Student: The target is the CobW C-terminal domain of zebrafish zinc-regulated GTPase metalloprotein activator 1.

Target sequence: TITFEVPGSVSEDLLNIFIQELLWEKTFKNKAGLPMTVIRLKGILSLQQKQKKVMLQGVHELYELEETPEFWADQEPRLNRLVFIGRNLDGEILKKEFIS

Starting antibody Fv, each chain numbered sequentially: VH: QVQLVQSGAEVKKPGASVKVSCKASGYTFGRRVVHWVRQAPGQGLEWMGYIYAKTGDTKYNEKFRGKATMTSDTSASTAYMELSSLRSDDTAVYYCARNTAQTYVLIYWGQGTTVTVSS VL: DIVMTQSPSTLSASVGDRVTITCKASQDINKDLAWYQQKPGKAPKLLISDASTLQSGVPSRFSGSGSGTEFTLTISSLQPDDFATYFCQQYDSLPLTFGQGTKLEIK

Predicted structure:
């Protein structure tokens, strides 16, 4: 299980590229060169142009982004929390690819 | 180490076309989009659009629709921009740039390609 | 399209001065604002993203602030290397748009 947080707001279009490269194309590899296989993907995200928190849920190659009822408060820091469950995962590589 | 290396300067006559290349290295080419930005002499920066090489999907600034055509060759990790029906006011430096993973902040830039259009 | 307006267009200052450049967006862009530095003959260089987050390797004399529609870039003690043109850029929505630039000149 890999968990990390990243501050700020993300573009939905670019987030979709990241998720699809991870889940569909499976182009991420660990330090040993083995493909990272994600079985479960969960997240609470801040998307650009959205005032409500967005839930990410993924099972194998299927995923959804849905607005939750909860708003980001005016003084609440925007952040993105992600949880990855699977095989051959490397949290340093995943976080680096998410933010770089 | 991320690098974007552009093709060399071009001098063209009005009515011609030009194709500028942008070779990317140091990252997985299909995980980011490549943007093109124009800077006329002594002027500011104008976003022209982007291409997502994996799908060929493009997004153009409407100002440049019909003037610019963006393409890519994923096997060569190279993005291209072709300018058609060149006019003297197309004289500018053209940059390619890459966004960050989750935002359209332009973190890496090519060195620029000067296109000069004169009779 | 979101119009980004910078002020001033040109700023004359001396080494050691504190300078402030402002950028105003035509609509609320939250903190989706970047600052770039550009020297003659060179590509722009990212200084700040998310309105206030310094890019790695950028000197701490640079700082940014603001949210919504008004943003500032501040250089606390101007150095010779800082004479350049500065651009703000919104990335809240497409098309991406830049301010017209602020040329910082030695007095």
């Amino acid at each position: 299980t890999i968990t990390f947080e990243v501050p700020g707001s993300v573009s939905e279009d670019l987030l979709n590229i990241f998720i699809q490269e991870l889940l569909w194309e499976k182009t991420f590899k660990n330090k040993a060169g083995l493909p990272m296989t994600v079985i479960r993907l969960k997240g609470i995200l801040s998307l650009q142009q959205k005032q409500k928190k967005v839930m990410l849920q993924g099972v194998h190659e299927l995923y959804e982004l849905e607005e939750t009822p909860e708003f980001w408060a005016d003084q609440e820091p925007r952040l993105n929390r992600l949880v990855f469950i699977g095989r051959n995962l490397d949290g340093e590589i995943l976080k680096k690819e998410f933010i770089s | 180490q991320v690098q974007l290396v552009q093709s060399g300067a071009e001098v063209k006559k009005p009515g011609a076309s030009v194709k500028v290349s942008c070779k990317a290295s140091g990252y997985t080419f299909g995980r980011r989009v490549v943007h093109w930005v124009r800077q006329a002499p002594g002027q500011g920066l104008e976003w022209m659009g982007y291409i997502y090489a994996k799908t060929g999907d493009t997004k153009y600034n409407e100002k440049f629709r019909g003037k610019a055509t963006m393409t890519s060759d994923t096997s060569a990790s190279t993005a291209y921009m072709e300018l058609s029906s060149l006019r003297s006011d197309d004289t500018a430096v053209y940059y390619c740039a890459r966004n960050t993973a989750q935002t359209y902040v332009l973190i890496y830039w090519g060195q620029g390609t000067t296109v000069t259009v004169s009779s | 399209d979101i119009v980004m307006t910078q002020s001033p267009s040109t700023l004359s200052a001396s080494v050691g001065d504190r300078v402030t450049i402002t950028c105003k967006a035509s609509q609320d862009i939250n903190k989706d604002l970047a600052w770039y530095q550009q020297k003659p003959g060179k590509a722009p260089k990212l200084l700040i993203s998310d309105a206030s987050t310094l890019q790695s390797g950028v000197p701490s004399r640079f700082s940014g602030s603001g949210s919504g529609t008004e943003f500032t870039l501040t250089i606390s003690s101007l150095q010779p290397d800082d004479f350049a043109t500065y651009f703000c850029q919104q990335y809240d929505s497409l098309p991406l748009t830049f301010g017209q630039g602020t040329k910082l000149e030695i007095k």

Tutor: Every structure and binding effect here is computed rather than measured.

Student: What does VH Q102R with VL D32N do?

Tutor: VH Gln102 touches target Val10, Ser11 and Phe98; VL Asp32 rests against target Gln48. The pair is predicted to be harmless. The arginine reaches target Val6 and the asparagine hydrogen-bonds to Gln48, but losses elsewhere may offset this.

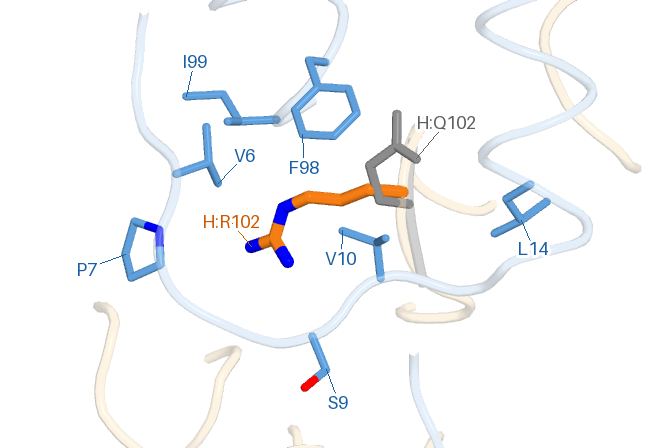
VH Q102R (old side chain gray, new orange) near target Val6, Val10 and Phe98 (blue). Dashes in these pictures mark polar contacts in a single prediction; the text counts only contacts that most of the models share.

Student: And VH R32Y?

Tutor: VH Arg32 bonds to target Glu97 and Ser100. The variant ranks about level. Tyrosine keeps only the Ser100 bonds, so this salt bridge to Glu97 seems dispensable.

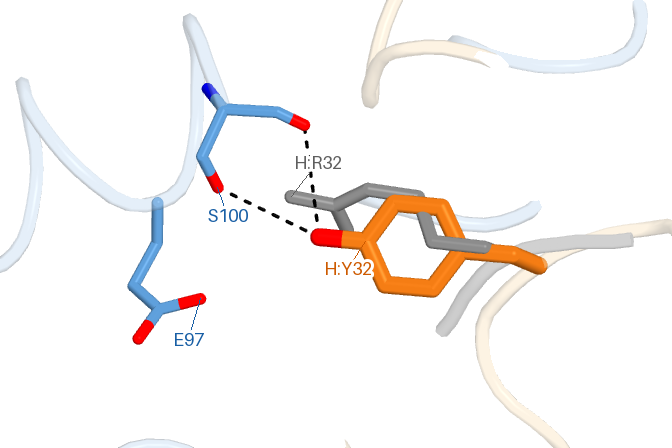
VH R32Y beside target Glu97 and Ser100.

Student: What about VH Q102R alone, beside target Val10 and Phe98?

Tutor: Its rank is essentially unchanged. Reaching target Val6 and the Ser9 backbone perhaps just compensates for a lost hydrogen bond to Phe98.

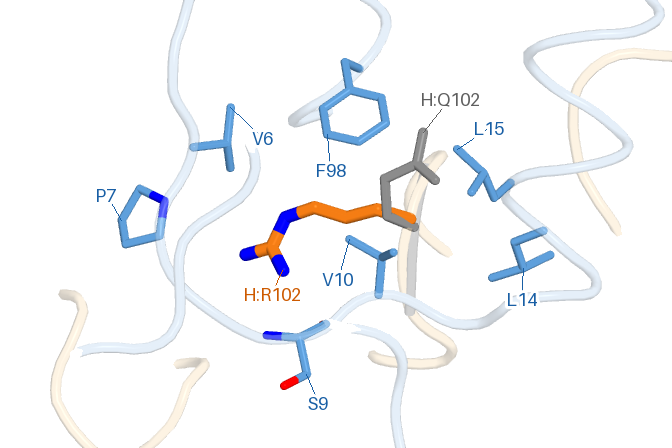
VH Q102R near target Val6, Ser9 and Phe98.

Student: How does VH K54R fare?

Tutor: VH Lys54 forms a salt bridge with target Glu21. The replacement is predicted to be slightly helpful and enters the parent sequence. Arginine keeps the bridge and lies against target Glu21 and Glu25; its broad, positive tip probably suits this acidic helix.

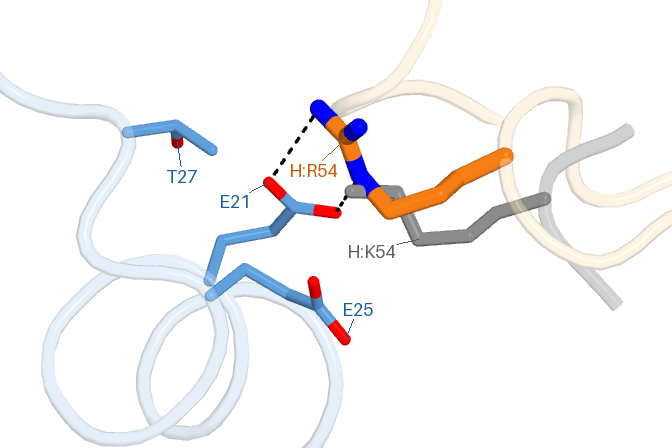
VH K54R beside target Glu21 and Glu25.

Student: Next, VH G30R with VL N30E/Y91S?

Tutor: VH Gly30 grazes target Glu21, VL Asn30 has no lasting contact, and the VL Tyr91 backbone bonds to target Gln48. This ranks alongside the parent sequence. Serine keeps that bond, arginine pairs with target Glu21 and Glu25, and glutamate with target Arg78. Such salt bridges may barely repay the cost of shedding water.

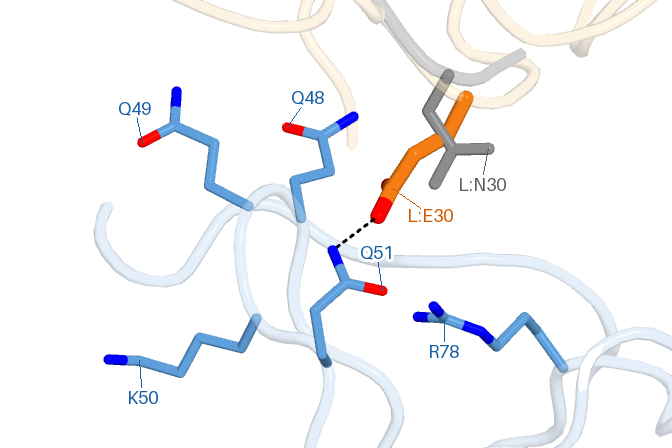
VL N30E near target Gln51 and Arg78.

Student: What happens with VH Q102L/Y104I?

Tutor: VH Gln102 hydrogen-bonds to the target backbone at Leu15 and Phe98, and VH Tyr104 touches target Leu14. These replacements are predicted to destabilize the complex greatly. Isoleucine keeps Leu14 and leucine adds nonpolar contacts, but the glutamine's side-chain bonds vanish, as do bonds to target Glu97 and Ser100. Those losses may outweigh the packing.

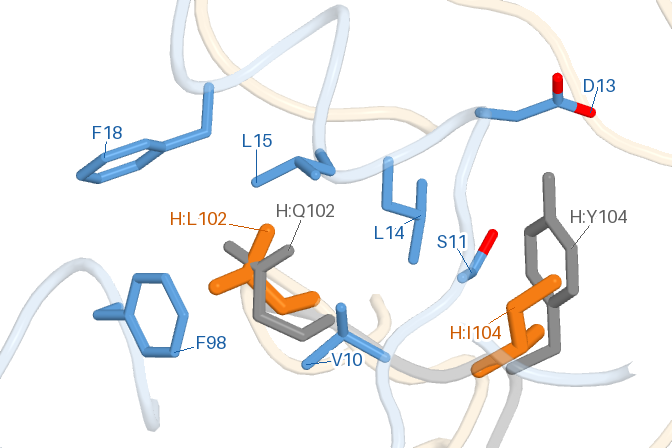
VH Q102L/Y104I near target Leu14, Leu15 and Phe18.

Student: And VH R31F with VL D32H?

Tutor: VH Arg31 bonds to target Thr27 and Glu97, and VL Asp32 to target Gln48. The change is predicted to be harmless, without gain. Both rings keep packing contacts but lose those bonds, which therefore seem inessential.

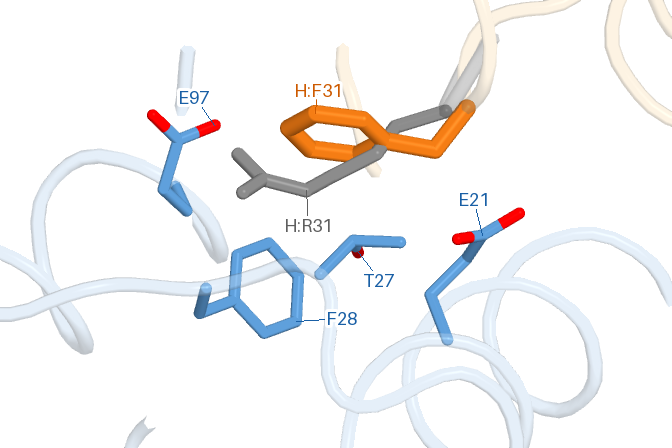
VH R31F near target Glu21, Phe28 and Glu97.

Student: What about VH R32E/R98H?

Tutor: VH Arg32 pairs with target Glu97, and VH Arg98 bonds to the target Ser100 backbone. The variant ranks far lower, and the antibody cannot be placed reliably. Repulsion between the new glutamate and Glu97 is plausible, but either replacement could be responsible.

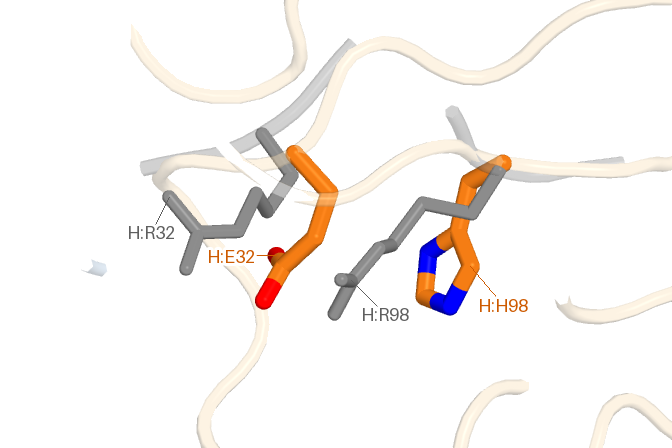
VH R32E/R98H, with the old binder overlaid on the new pose and no target residue close enough to draw.

Student: How about VH R31W/Y52T/T100D?

Tutor: VH Arg31 holds target Thr27 and Glu97, VH Tyr52 contacts target Ile17 and Glu21, and VH Thr100 only brushes the target. The combination is predicted to be very harmful. Tryptophan reaches target Ile17 and Phe18, but threonine scarcely makes contact. Losing the tyrosine, or adding negative charge near an acidic surface, may explain it.

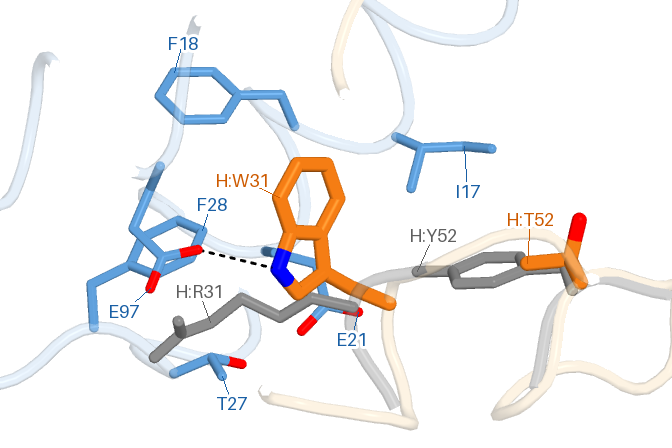
VH R31W/Y52T near target Ile17, Phe18 and Glu21.

Student: And VH R31A/Y104F?

Tutor: Besides its polar bonds, VH Arg31 lies against target Glu21, Thr27 and Phe28; VH Tyr104 meets target Leu14. This variant ranks higher and becomes the parent sequence. Alanine retains only Glu21, phenylalanine adds target Ser11, and VH Arg54 gains a salt bridge to target Glu25. Trimming both side chains may let their neighbors settle, though neither replacement is isolated.

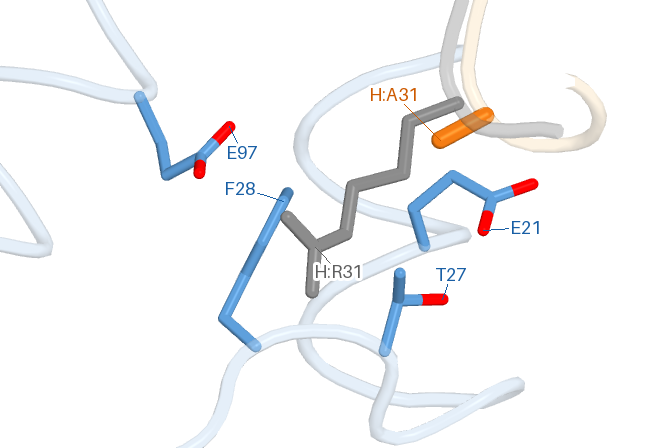
VH R31A near target Glu21, Thr27 and Glu97.

Student: What does VH G30N/R54N with VL Y91F do?

Tutor: VH Gly30 skims target Glu21, VH Arg54 bridges target Glu21 and Glu25, and the VL Tyr91 backbone bonds to target Gln48. Strong destabilization is predicted, with no trustworthy binding geometry. Removing the charge facing those glutamates is a likely contributor.

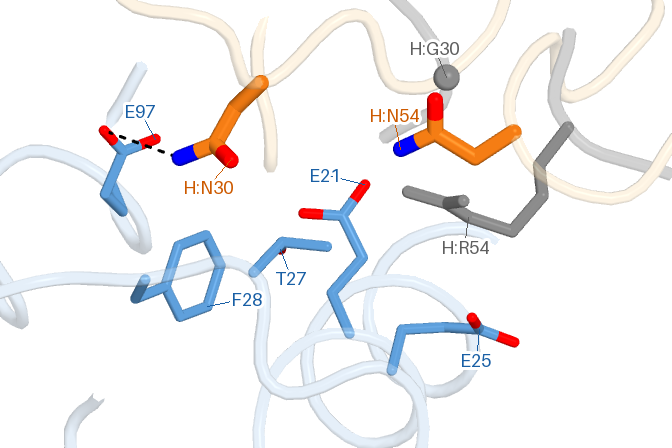
VH G30N/R54N with target Glu21 and Glu25.

Student: Then VH R54K/Q102L/T103V?

Tutor: VH Arg54 holds those glutamates, VH Gln102 bonds to the target backbone, and VH Thr103 makes only glancing contact. The variant ranks lower. Lysine keeps both bridges and leucine reaches target Phe18, but VH Ala101 loses its backbone bond to target Ser100, suggesting a shifted loop.

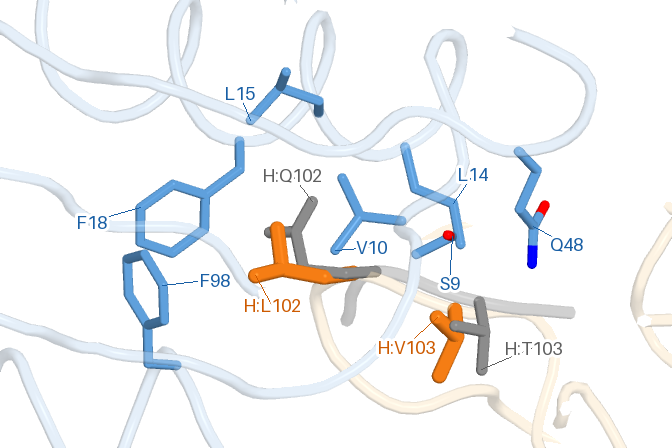
VH Q102L/T103V near target Val10, Leu15 and Phe18.

Student: What about VH Q102V with VL D32L/D92Y?

Tutor: VH Gln102 lies against target Val10 and Phe98, VL Asp32 touches target Gln48, and the VL Asp92 backbone bonds to target Gln49. Together the replacements are predicted to stabilize the complex slightly, and all enter the parent sequence. Valine adds packing against target Leu15 and Phe18, leucine keeps Gln48, and tyrosine leans on Gln49. Nonpolar packing may help, but leucine at VH 102 makes similar contacts in lower-ranking variants, so the VL replacements could matter too.

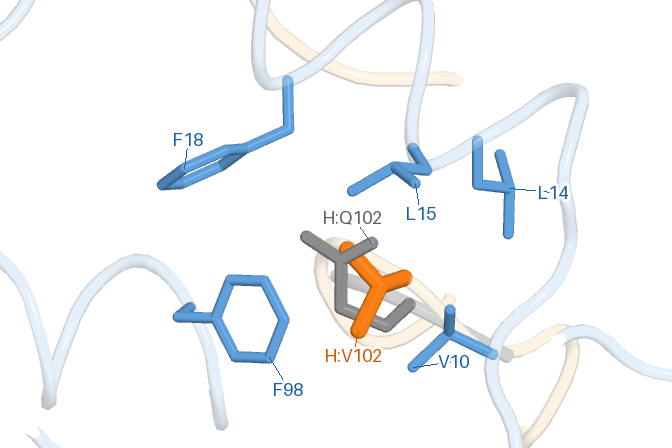
VH Q102V among target Val10, Leu15, Phe18 and Phe98.

Student: How does VH T28Y/Y52L/R98H fare?

Tutor: VH Thr28 touches target Thr27, VH Tyr52 contacts target Ile17 and Glu21, and VH Arg98 bonds to target Ser100. It ranks far lower. The new tyrosine gains target Phe28, Lys29 and Glu97, but leucine and histidine lose the hydrogen bonds to Glu21 and Ser100, which probably costs more.

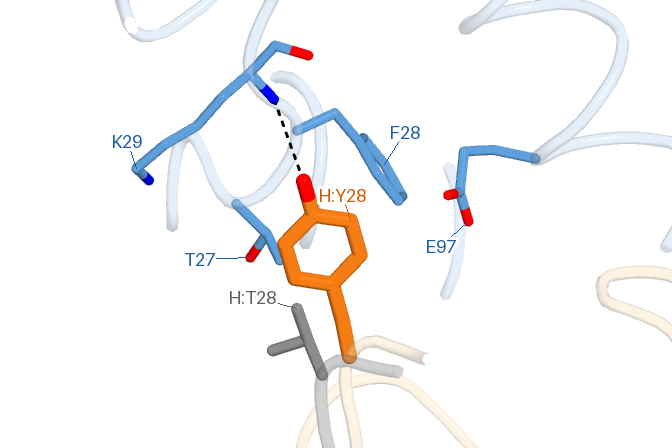
VH T28Y near target Thr27, Phe28, Lys29 and Glu97.

Student: And VH A101Y/V102I with VL Y92H?

Tutor: VH Ala101 touches target Phe98, VH Val102 sits in the hydrophobic patch, and VL Tyr92 rests on target Gln49. This is predicted to be harmful. Tyrosine spreads onto target Ile17, Phe18 and Phe28, while isoleucine loses target Leu15 and Phe18, and histidine keeps only its backbone bond. The added bulk may unseat the loop.

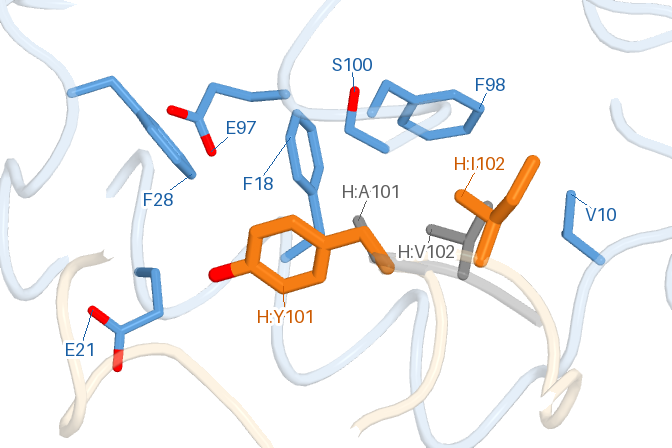
VH A101Y/V102I near target Val10, Phe18 and Phe98.

Student: Which design ranks highest overall?

Tutor: The one carrying VH R31A/K54R/Q102V/Y104F and VL D32L/D92Y. It ranks far higher than the start, with a confidently predicted interface.

Its sequence: VH: QVQLVQSGAEVKKPGASVKVSCKASGYTFGARVVHWVRQAPGQGLEWMGYIYARTGDTKYNEKFRGKATMTSDTSASTAYMELSSLRSDDTAVYYCARNTAVTFVLIYWGQGTTVTVSS VL: DIVMTQSPSTLSASVGDRVTITCKASQDINKLLAWYQQKPGKAPKLLISDASTLQSGVPSRFSGSGSGTEFTLTISSLQPDDFATYFCQQYYSLPLTFGQGTKLEIK

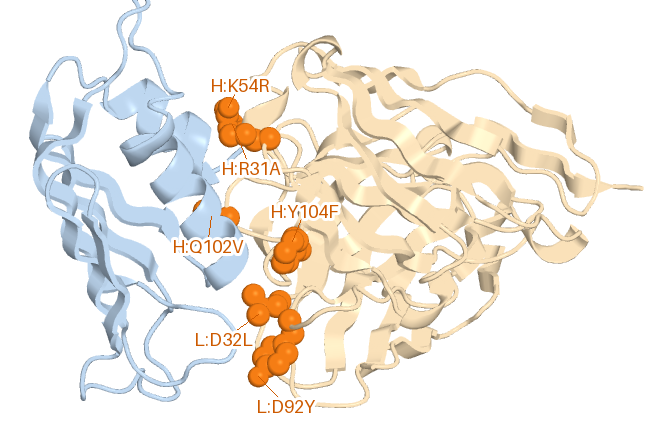
The final complex, target pale blue and binder pale orange, with replaced side chains as orange spheres.

Student: So what does this target want from a binder?

Tutor: The predictions favor arginine at VH 54 facing target Glu21 and Glu25, tyrosine at VH 52 spanning Ile17 and Glu21, and arginine at VH 98 for the Ser100 backbone. Over the target's hydrophobic patch of Val10, Leu14, Leu15, Phe18 and Phe98, they favor compact VH Ala101 and Val102 with aromatic VH Phe104, preserving backbone bonds to target Ser11 and Ser100. Alanine suffices at VH 31, while VL Leu32 and Tyr92 cover target Gln48 and Gln49.

They disfavor acidic residues at VH 32 or 100, bulk at VH 101 and leucine at VH 102, although these lessons, like most here, come from combined replacements. Extra contacts are not expected to help if they dislodge the anchoring ones.